Edits to an antibody Fv modeled against a halobacterial IS5 family transposase

Target, an IS5 family transposase from Halobacteria (possibly one domain of it): MASLRRLAWMCRNLAKQHVDDPDVPAAPDGADGYAQWTQIALILFRVELEKSLRETEDYLNEMPGVLAVFDLDEAPHYSSFCRWENEYRMRELRRLLRA

Starting Fv, with heavy (HC) and light (LC) chains each numbered sequentially: VH: QVQLQESGPGLVAPSQSLSITCTVSGFSLTRYLINWVRQPPGKGLEWLGMISRRGNTRYNSALKSRLSISKDNSKSQVFLKMNSLHTDDTARYYCARITPKGIDYWGQGTTLTVSS VL: DIVLTQSPASLSASVGETVTITCRASGNEDLHIAWYQQKQGKSPQLLVYSATKLEDGVPSRFSGSGSGTQYSLKINSLQPEDFGSYYCQHLNYYPLTFGGGTKLEIK

Computed backbone of the complex, before any changes:
């Protein structure tokens, strides 16, 4: 696999292509106020890594270089991933990764 | 307007402990990460550790057993503590704000001399 | 830990010359590299982030490049205020190590 930063860039680019407002800052309200493109990019990143929600939070917090690709400096709490993945149609998101 | 200022003891004897306070203004410790970096006289920069917005810490692997970083968000203060000082710990100590881009604001640093 | 090896360790150059400083990483990852300038007696200042992007207010005579394990900072048409020490840093995963530094002196 290419570097995790390259995977993160792919996820960021795919997410921004699929939202109405790709220029919204990643975390405009700080805490749990993440932009849609950021939520989708992080979901795609987790799906490609094949890690659990908790493992993804822990993994991201060890890798500020990957977080920086998402314009973040700390990972979302794993419960945020849980909420997002219940809100989005995951089959459609997984389809983005097949390119 | 963003400022960080370190305050420390200046001179400490070997085997004693160090405590340095970093006081910040112009931003909140609930929204930014703080790093500690030191620089021995005439030498390069050495990363010491960080404290996250949520209070999680990471440390330089070689120094981890002697370092402790904590903060008080309400006082806008970050604390660096180091035990069992050696003369090799003589350096200028910086606190610094970090963003996804890198370290964008540095304090002026405070000099620690470890000498008998 | 990622080890960053800067070269040269020191460099003498004249005003108006062009210089290049390199930063080589241990390992094989695509790095988030920052470059800092430290003038004598001052705190470091961020110049370049994400290997190639200039921090606001940094003159365009500075440029960063590189990928993989090798990164460079280029300074075109040196000015008197450019003399000092330069450090690379990776921001990929903890610890966020610095390179050993390059001292740029006036000739």
């Amino acid at each position: 696999m290419a570097s995790l930063r390259r995977l993160a860039w792919m996820c960021r680019n795919l997410a921004k292509q699929h939202v109405d407002d790709p220029d919204v800052p990643a975390a405009p309200d700080g805490a749990d106020g993440y932009a849609q493109w950021t939520q989708i990019a992080l979901i795609l990143f987790r799906v490609e890594l094949e890690k659990s929600l908790r493992e993804t939070e822990d993994y991201l917090n060890e890798m500020p270089g990957v977080l920086a690709v998402f314009d973040l400096d700390e990972a979302p709490h794993y419960s945020s991933f849980c909420r997002w993945e219940n809100e989005y149609r995951m089959r459609e998101l997984r389809r983005l990764l097949r390119a | 307007q963003v400022q960080l200022q370190e305050s420390g003891p200046g001179l400490v004897a070997p085997s004693q402990s160090l405590s340095i306070t970093c006081t910040v203004s112009g931003f909140s410790l609930t929204r930014y990460l703080i790093n500690w970096v030191r620089q021995p006289p005439g030498k390069g920069l050495e990363w010491l550790g960080m404290i996250s917005r949520r209070g999680n810490t990471r440390y330089n692997s070689a120094l981890k057993s002697r370092l402790s970083i904590s903060k008080d968000n309400s006082k806008s203060q970050v604390f660096l503590k180091m035990n069992s000082l050696h003369t090799d710990d003589t350096a200028r100590y910086y606190c610094a704000r970090i963003t996804p881009k890198g370290i964008d604001y540095w304090g002026q640093g405070t000099t620690l001399t470890v000498s008998s | 830990d990622i080890v960053l090896t800067q070269s040269p360790a020191s460099l003498s150059a004249s005003v108006g010359e062009t210089v290049t400083i390199t930063c080589r990483a241990s390992g094989n990852e695509d790095l988030h590299i920052a470059w800092y300038q430290q003038k004598q007696g001052k705190s470091p200042q961020l110049l370049v982030y994400s290997a190639t992007k200039l921090e606001d207010g940094v003159p365009s005579r500075f440029s960063g490049s590189g990928s993989g394990t090798q990164y460079s900072l280029k300074i075109n048409s040196l000015q008197p205020e450019d003399f000092g020490s330069y450090y690379c840093q990776h921001l990929n995963y903890y610890p966020l190590t610095f390179g050993g530094g390059t001292k740029l002196e006036i000739k």

All complexes were modeled, and the binding outcomes drawn from them are predictions rather than measurements.

(1) HC S52R/LC L91A scored about level with the starting design. In CDR-H2, HC Ser52 had hydrogen-bonded to target Glu74. Arginine instead lay against Glu74 and Asn61 and bonded to the Asn61 backbone, while HC Arg54 stopped packing on Glu74, so gains and losses may have canceled. In CDR-L3, LC Ala91 kept the backbone hydrogen bond to target Gly65. Neither edit was retained.

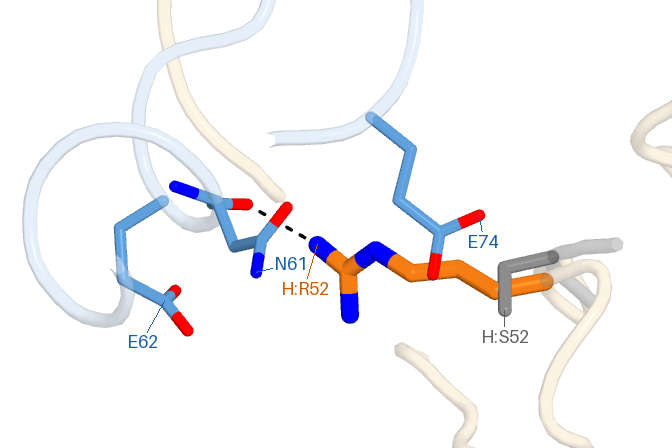
HC S52R near target Asn61, Glu62 and Glu74, with the old side chain gray, the new one orange and target residues blue. In every panel, a dashed line is a polar contact in that particular model; the text goes by what most predictions agree on, which may be fewer bonds.

(2) LC L91A/N92A left predicted binding essentially unchanged and was not kept. Both positions bonded to target Gly65 through main-chain atoms, which alanine preserves. LC His32 gained packing on target Gly65 and Ala68, and LC Tyr94 a backbone bond to Glu62, without net benefit.

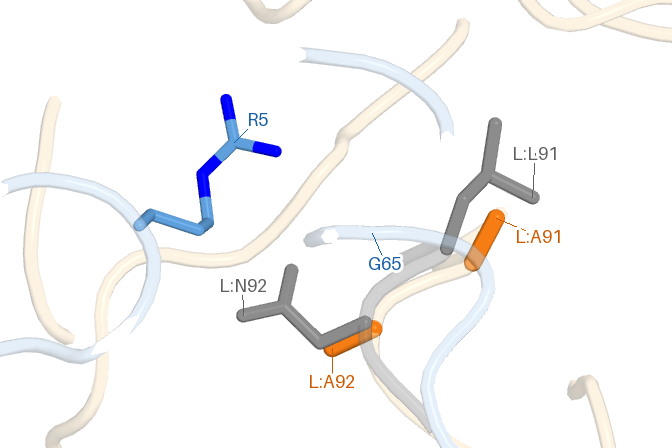
LC L91A/N92A beside target Arg5 and Gly65.

(3) HC L33K/P100G was strongly disfavored by the calculation. HC Pro100 in CDR-H3 had rested on target Ala68, Asp71, Leu72 and Asp73, whereas glycine offered only a backbone bond to Asp73. HC Lys33 in CDR-H1 packed on Asp73, as leucine had, and bonded to its backbone, but HC Arg53 lost its salt bridge to that residue. Lost packing and a more flexible loop could explain the drop, although the two edits were not separated.

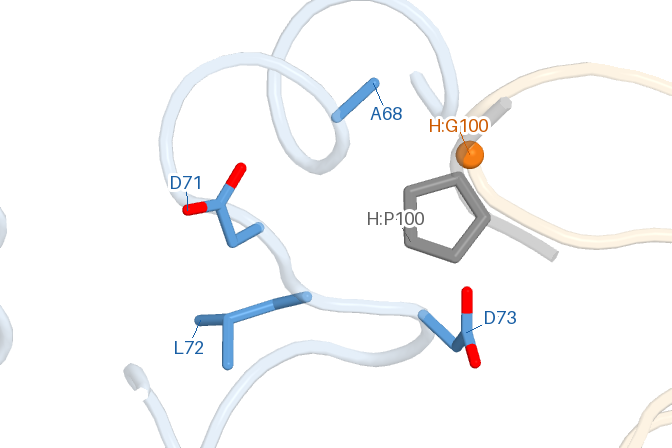
HC P100G with target Ala68, Asp71, Leu72 and Asp73.

(4) LC L31F was predicted to be harmless but no help, and leucine stayed. Both side chains at this CDR-L1 position only grazed target Arg5, so the aromatic ring apparently had little to engage.

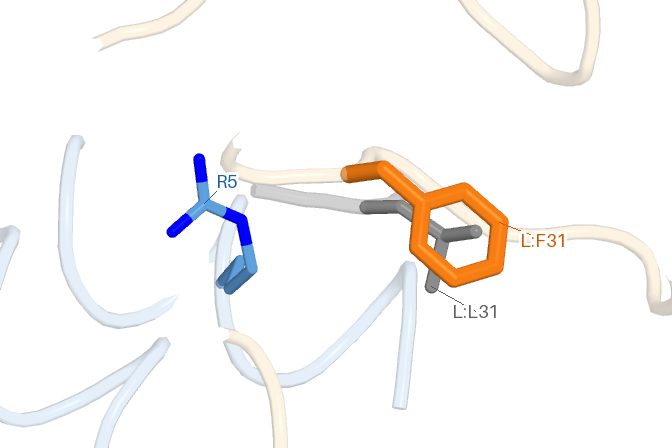
LC L31F near target Arg5.

(5) With LC N92D, predicted binding was weaker. Aspartate kept the backbone bond to target Gly65 and added a salt bridge to Arg5, and HC Arg53 gained a bond to the backbone of target Glu74. These gains do not account for the result. One possibility is that desolvating the carboxylate cost more than the ion pair returned.

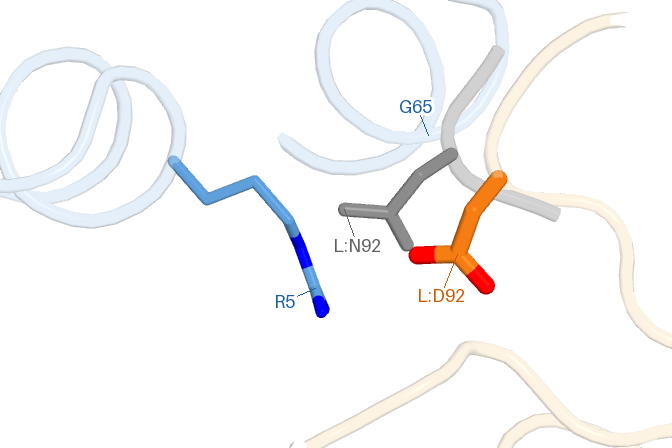
LC N92D with target Arg5 and Gly65.

(6) LC L96M scored above the starting design and became the best design so far. Leucine at this CDR-L3 position had hardly reached target Pro64, whereas methionine packed against it. The longer, unbranched side chain probably fitted the nonpolar proline ring more closely.

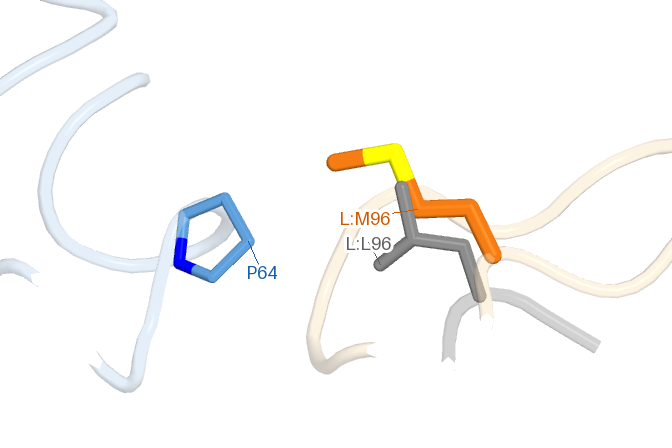
LC L96M beside target Pro64.

(7) HC R31F was expected to be a weaker binder than the best design so far. HC Arg31 in CDR-H1 had formed a salt bridge with target Asp29, and phenylalanine merely lay against Asp29 and Gly30. An aromatic ring was presumably a poor substitute for a positive partner at this acidic loop.

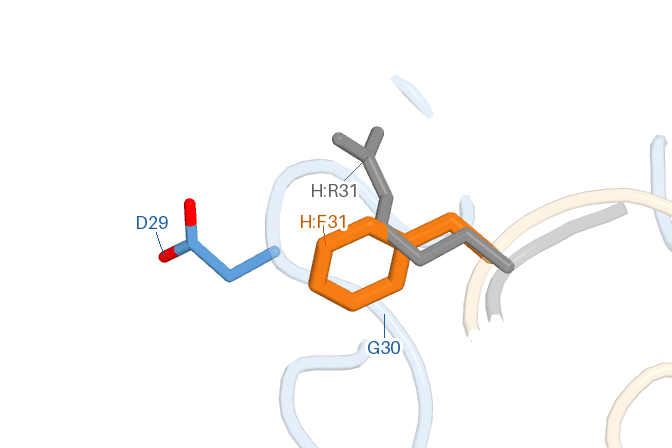
HC R31F with target Asp29 and Gly30.

(8) HC N56R/P100Y was favored by the calculation, and both edits were carried forward. In CDR-H2, HC Asn56 had only brushed target Glu74. Arginine formed a salt bridge with it and packed on Asn61, while HC Arg54 gave up its own bridge to Glu74. HC Tyr100 covered target Ala68 and Asp71 but lost proline's contacts with Leu72 and Asp73. Either the reach of the arginine or the broad tyrosine ring could have supplied the gain.

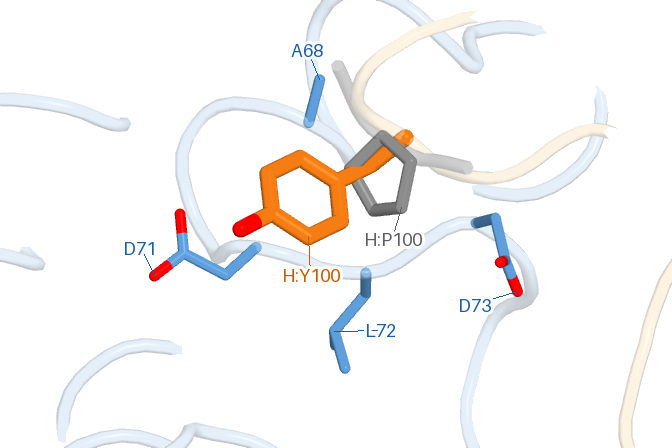
HC P100Y with target Ala68, Asp71, Leu72 and Asp73.

(9) HC R53P scored about the same as the best design so far and was not adopted. Arginine at this CDR-H2 position had formed salt bridges with target Asp73 and Glu74, along with packing and a backbone bond to Glu74. Proline made almost no contact, though HC Tyr100 gained a backbone bond to Asp73. The lost ion pairs may have been worth little because solvent competed for them.

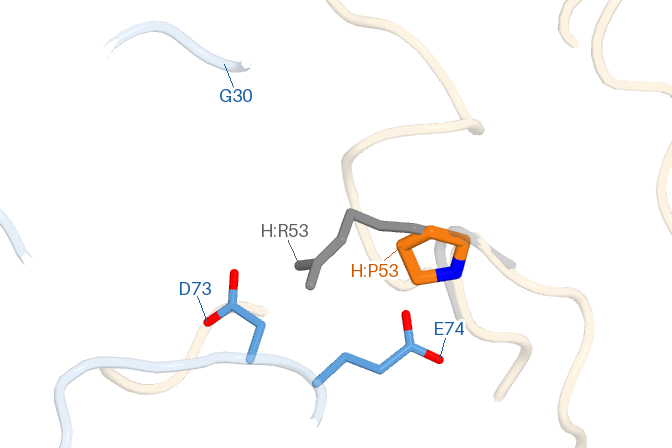
HC R53P near target Gly30, Asp73 and Glu74.

(10) HC S52Y/R53A was predicted to be harmful. Tyrosine replaced the serine's hydrogen bond to target Glu74 with packing and bonded to the Asn61 backbone, while HC Ala53 kept only a backbone bond to Glu74. Around them, HC Arg56 switched from Glu74 to Glu62, HC Arg54 regained its bridge to Glu74, and HC Tyr100 bonded to Asp73. HC Arg31 lost a bond to target Asp29, and LC Asp30 its packing on Ala2. Since each position had tolerated another substitution, the rigid ring or the combination may have unsettled the fit.

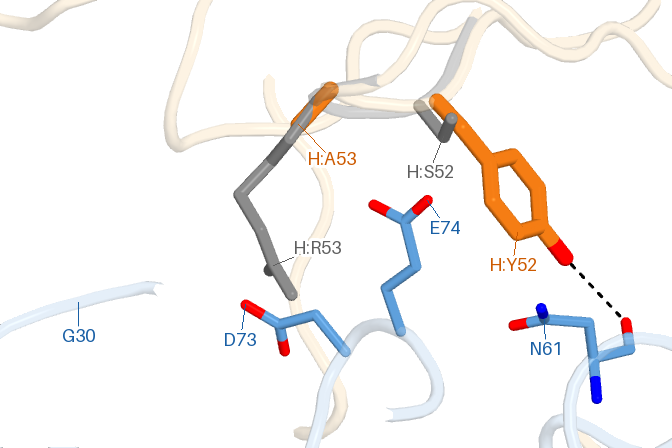
HC S52Y/R53A with target Gly30, Asn61, Asp73 and Glu74.

(11) LC N92L/Y94S scored far below the best design so far. LC Asn92 had bonded to the backbone of target Gly65, and LC Tyr94 had packed on Pro64, but the variant could not be placed reliably on the target. Removing the aromatic cover from Pro64 is a plausible cause, although the leucine may also have contributed.

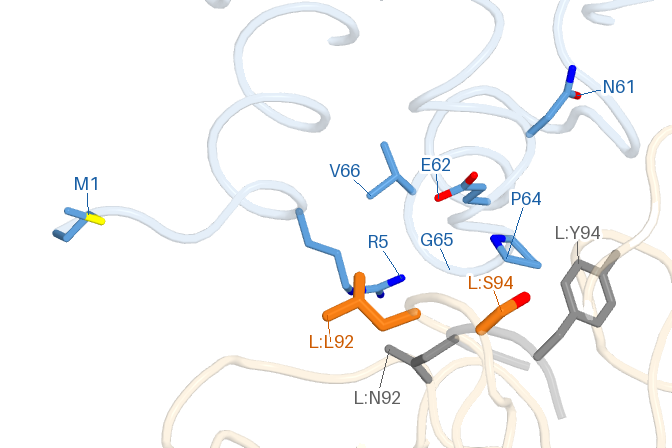
LC N92L/Y94S with target residues including Arg5, Glu62, Pro64 and Gly65.

(12) HC L33D made predicted binding much weaker. HC Leu33 had packed on target Asp73, and with aspartate the modeled binding mode became uncertain. The edit would both remove that packing and place a negative charge beside Asp73 and Glu74, where repulsion is likely.

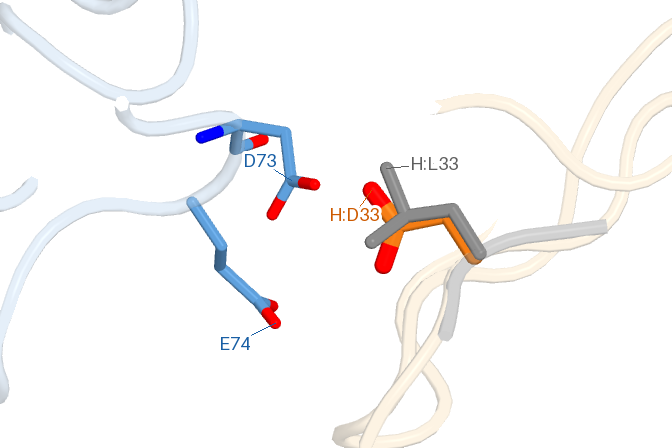
HC L33D, overlaid on the earlier design's pose, near target Asp73 and Glu74.

(13) LC L91T was disfavored by the calculation. The backbone bond to target Gly65 persisted and HC Arg54 regained a salt bridge to Glu74, so the contacts give no clear reason. Alanine had been tolerated here in paired edits, suggesting that threonine's β-branching or hydroxyl, rather than its smaller size, suited the loop poorly.

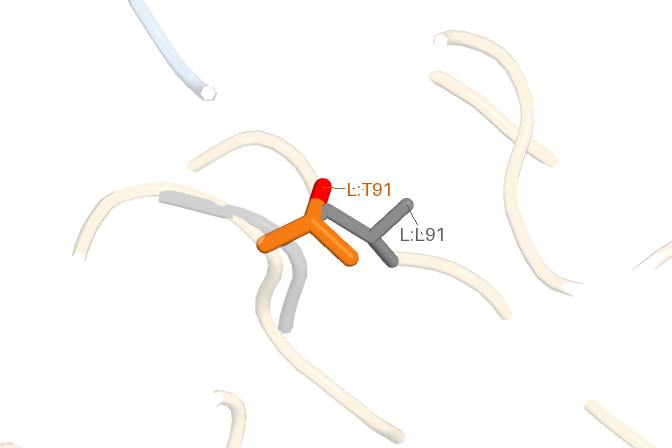
LC L91T, with no target residue close enough to be drawn.

(14) HC R56L/LC L31T was expected to be a weaker binder. HC Leu56 still packed on target Asn61 but could not form the salt bridge to Glu74, which passed back to HC Arg54. LC Thr31 lost leucine's marginal contact with target Arg5, and neighboring LC Asp30 lost its backbone bond to that residue. Either loss could have been responsible.

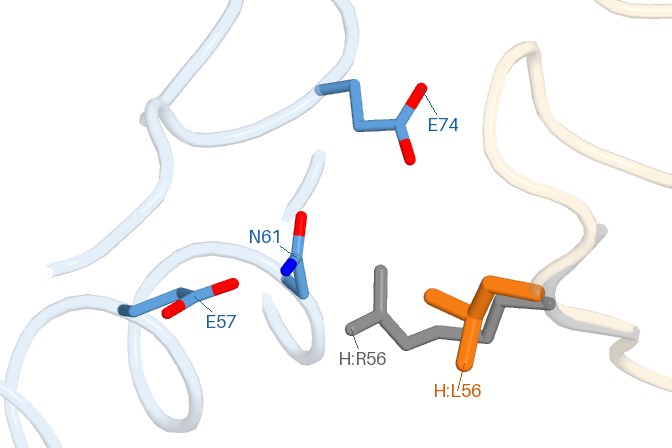
HC R56L with target Glu57, Asn61 and Glu74.

(15) For HC R56K/LC N92D, predicted binding was far weaker. No dependable arrangement of the complex emerged, so the fate of the HC Arg56 contacts with target Asn61 and Glu74, and of the LC Asn92 bond to Gly65, was unclear. LC N92D had already been unfavorable alone. Lysine may have added to the loss because it keeps the charge but lacks arginine's flat guanidinium group.

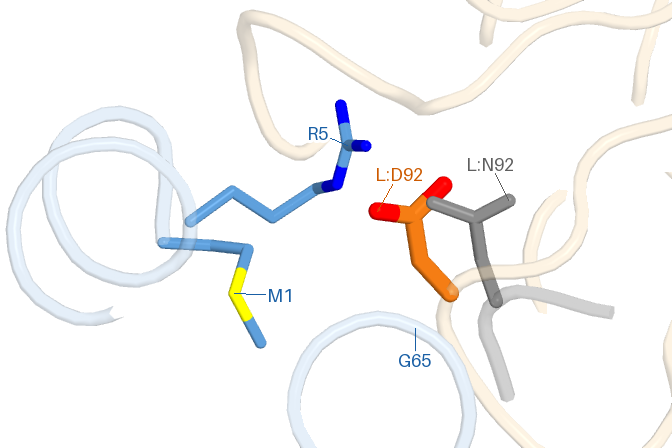
LC N92D near target Met1, Arg5 and Gly65.

(16) LC H32Q/Y93I was predicted to be helpful and became the best design so far. In CDR-L1, glutamine retained histidine's packing on target Ala68 and added a hydrogen bond to Arg5, for which its amide oxygen is a natural acceptor. In CDR-L3, isoleucine packed on target Met1, as tyrosine had. The new bond offers one explanation and a better nonpolar fit at Met1 another, but neither edit was tested alone.

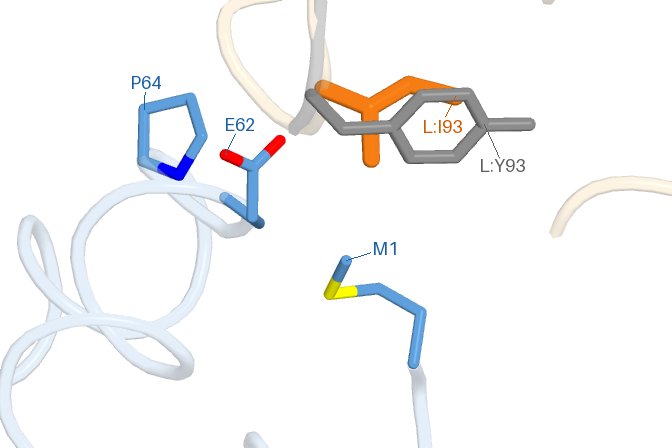
LC Y93I with target Met1, Glu62 and Pro64.

(17) HC R58E made little difference to predicted binding, and arginine was retained. The salt bridge from this CDR-H2 position to target Glu62 disappeared, and glutamate made no lasting contact. Tolerance of a charge reversal suggests that the ion pair was peripheral.

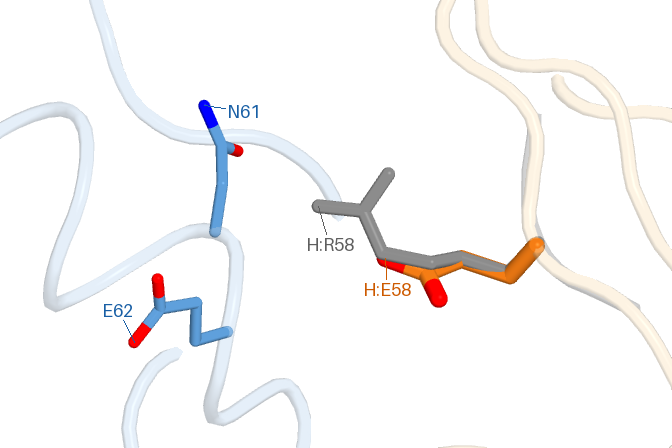
HC R58E near target Asn61 and Glu62.

(18) HC L33Y/LC D30E scored far below the best design so far. HC Tyr33 packed on target Glu74 instead of Asp73. HC Ser52 and Arg53 lost hydrogen bonds to Glu74, and HC Arg54 its bond to the Ala75 backbone, although HC Tyr100 gained one to Asp73. LC Glu30 kept aspartate's salt bridge and backbone bond to target Arg5 but no longer packed on Ala2 or Arg5. The bulky tyrosine may have displaced the acidic loop from CDR-H2, though the glutamate could share the blame.

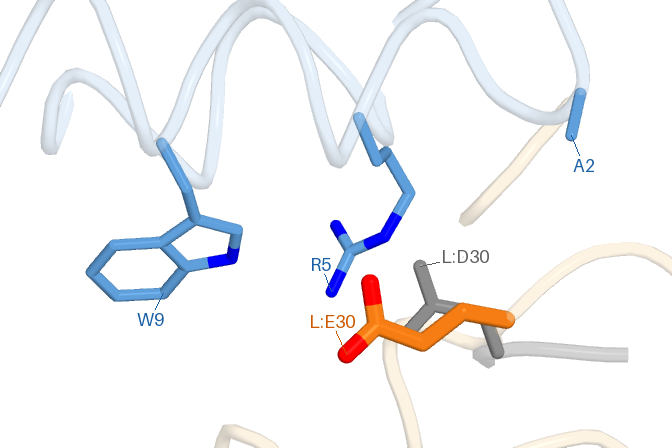
LC D30E with target Ala2, Arg5 and Trp9.

The best design overall was variant 16, which combined HC N56R/P100Y with LC H32Q/Y93I/L96M. It had a confidently modeled interface and was predicted to bind much more strongly than the starting design.

Final sequences: VH: QVQLQESGPGLVAPSQSLSITCTVSGFSLTRYLINWVRQPPGKGLEWLGMISRRGRTRYNSALKSRLSISKDNSKSQVFLKMNSLHTDDTARYYCARITYKGIDYWGQGTTLTVSS VL: DIVLTQSPASLSASVGETVTITCRASGNEDLQIAWYQQKQGKSPQLLVYSATKLEDGVPSRFSGSGSGTQYSLKINSLQPEDFGSYYCQHLNIYPMTFGGGTKLEIK

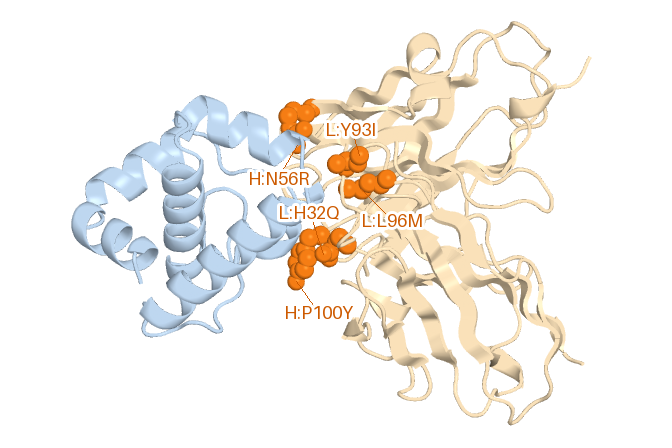
The whole final complex, with the target pale blue, the binder pale orange and side chains that differ from the start as orange spheres.

The predictions favored a heavy chain that met the target's acidic surface with a mix of packing and selected positive charges. Leucine was preferred at HC 33, against target Asp73. Aspartate there was very harmful alone, and lysine and tyrosine each appeared in strongly disfavored pairs. Arginine was favored at HC 31, near target Asp29, and at HC 56, spanning Asn61 and Glu74, with HC Ser52 also bonding to Glu74. Tyrosine at HC 100 covered target Ala68 and Asp71, whereas the variant with glycine fared poorly. Not every salt bridge mattered, since HC Arg53 and Arg58 could each be replaced at little predicted cost.

On the light chain, the calculations favored nonpolar cover for target Pro64 from LC Met96 and Tyr94, with Met96 the only gain traced to a single edit. LC Asp30 and Gln32 supplied oxygen partners for target Arg5, and LC Ile93 lay against Met1. LC 91 and 92 held target Gly65 through their backbones and tolerated alanine, but threonine at 91 and aspartate at 92 were disfavored. The models also argued against negative charge beside target Asp73 and, less directly, against stripping side-chain packing from Pro64 or Ala68.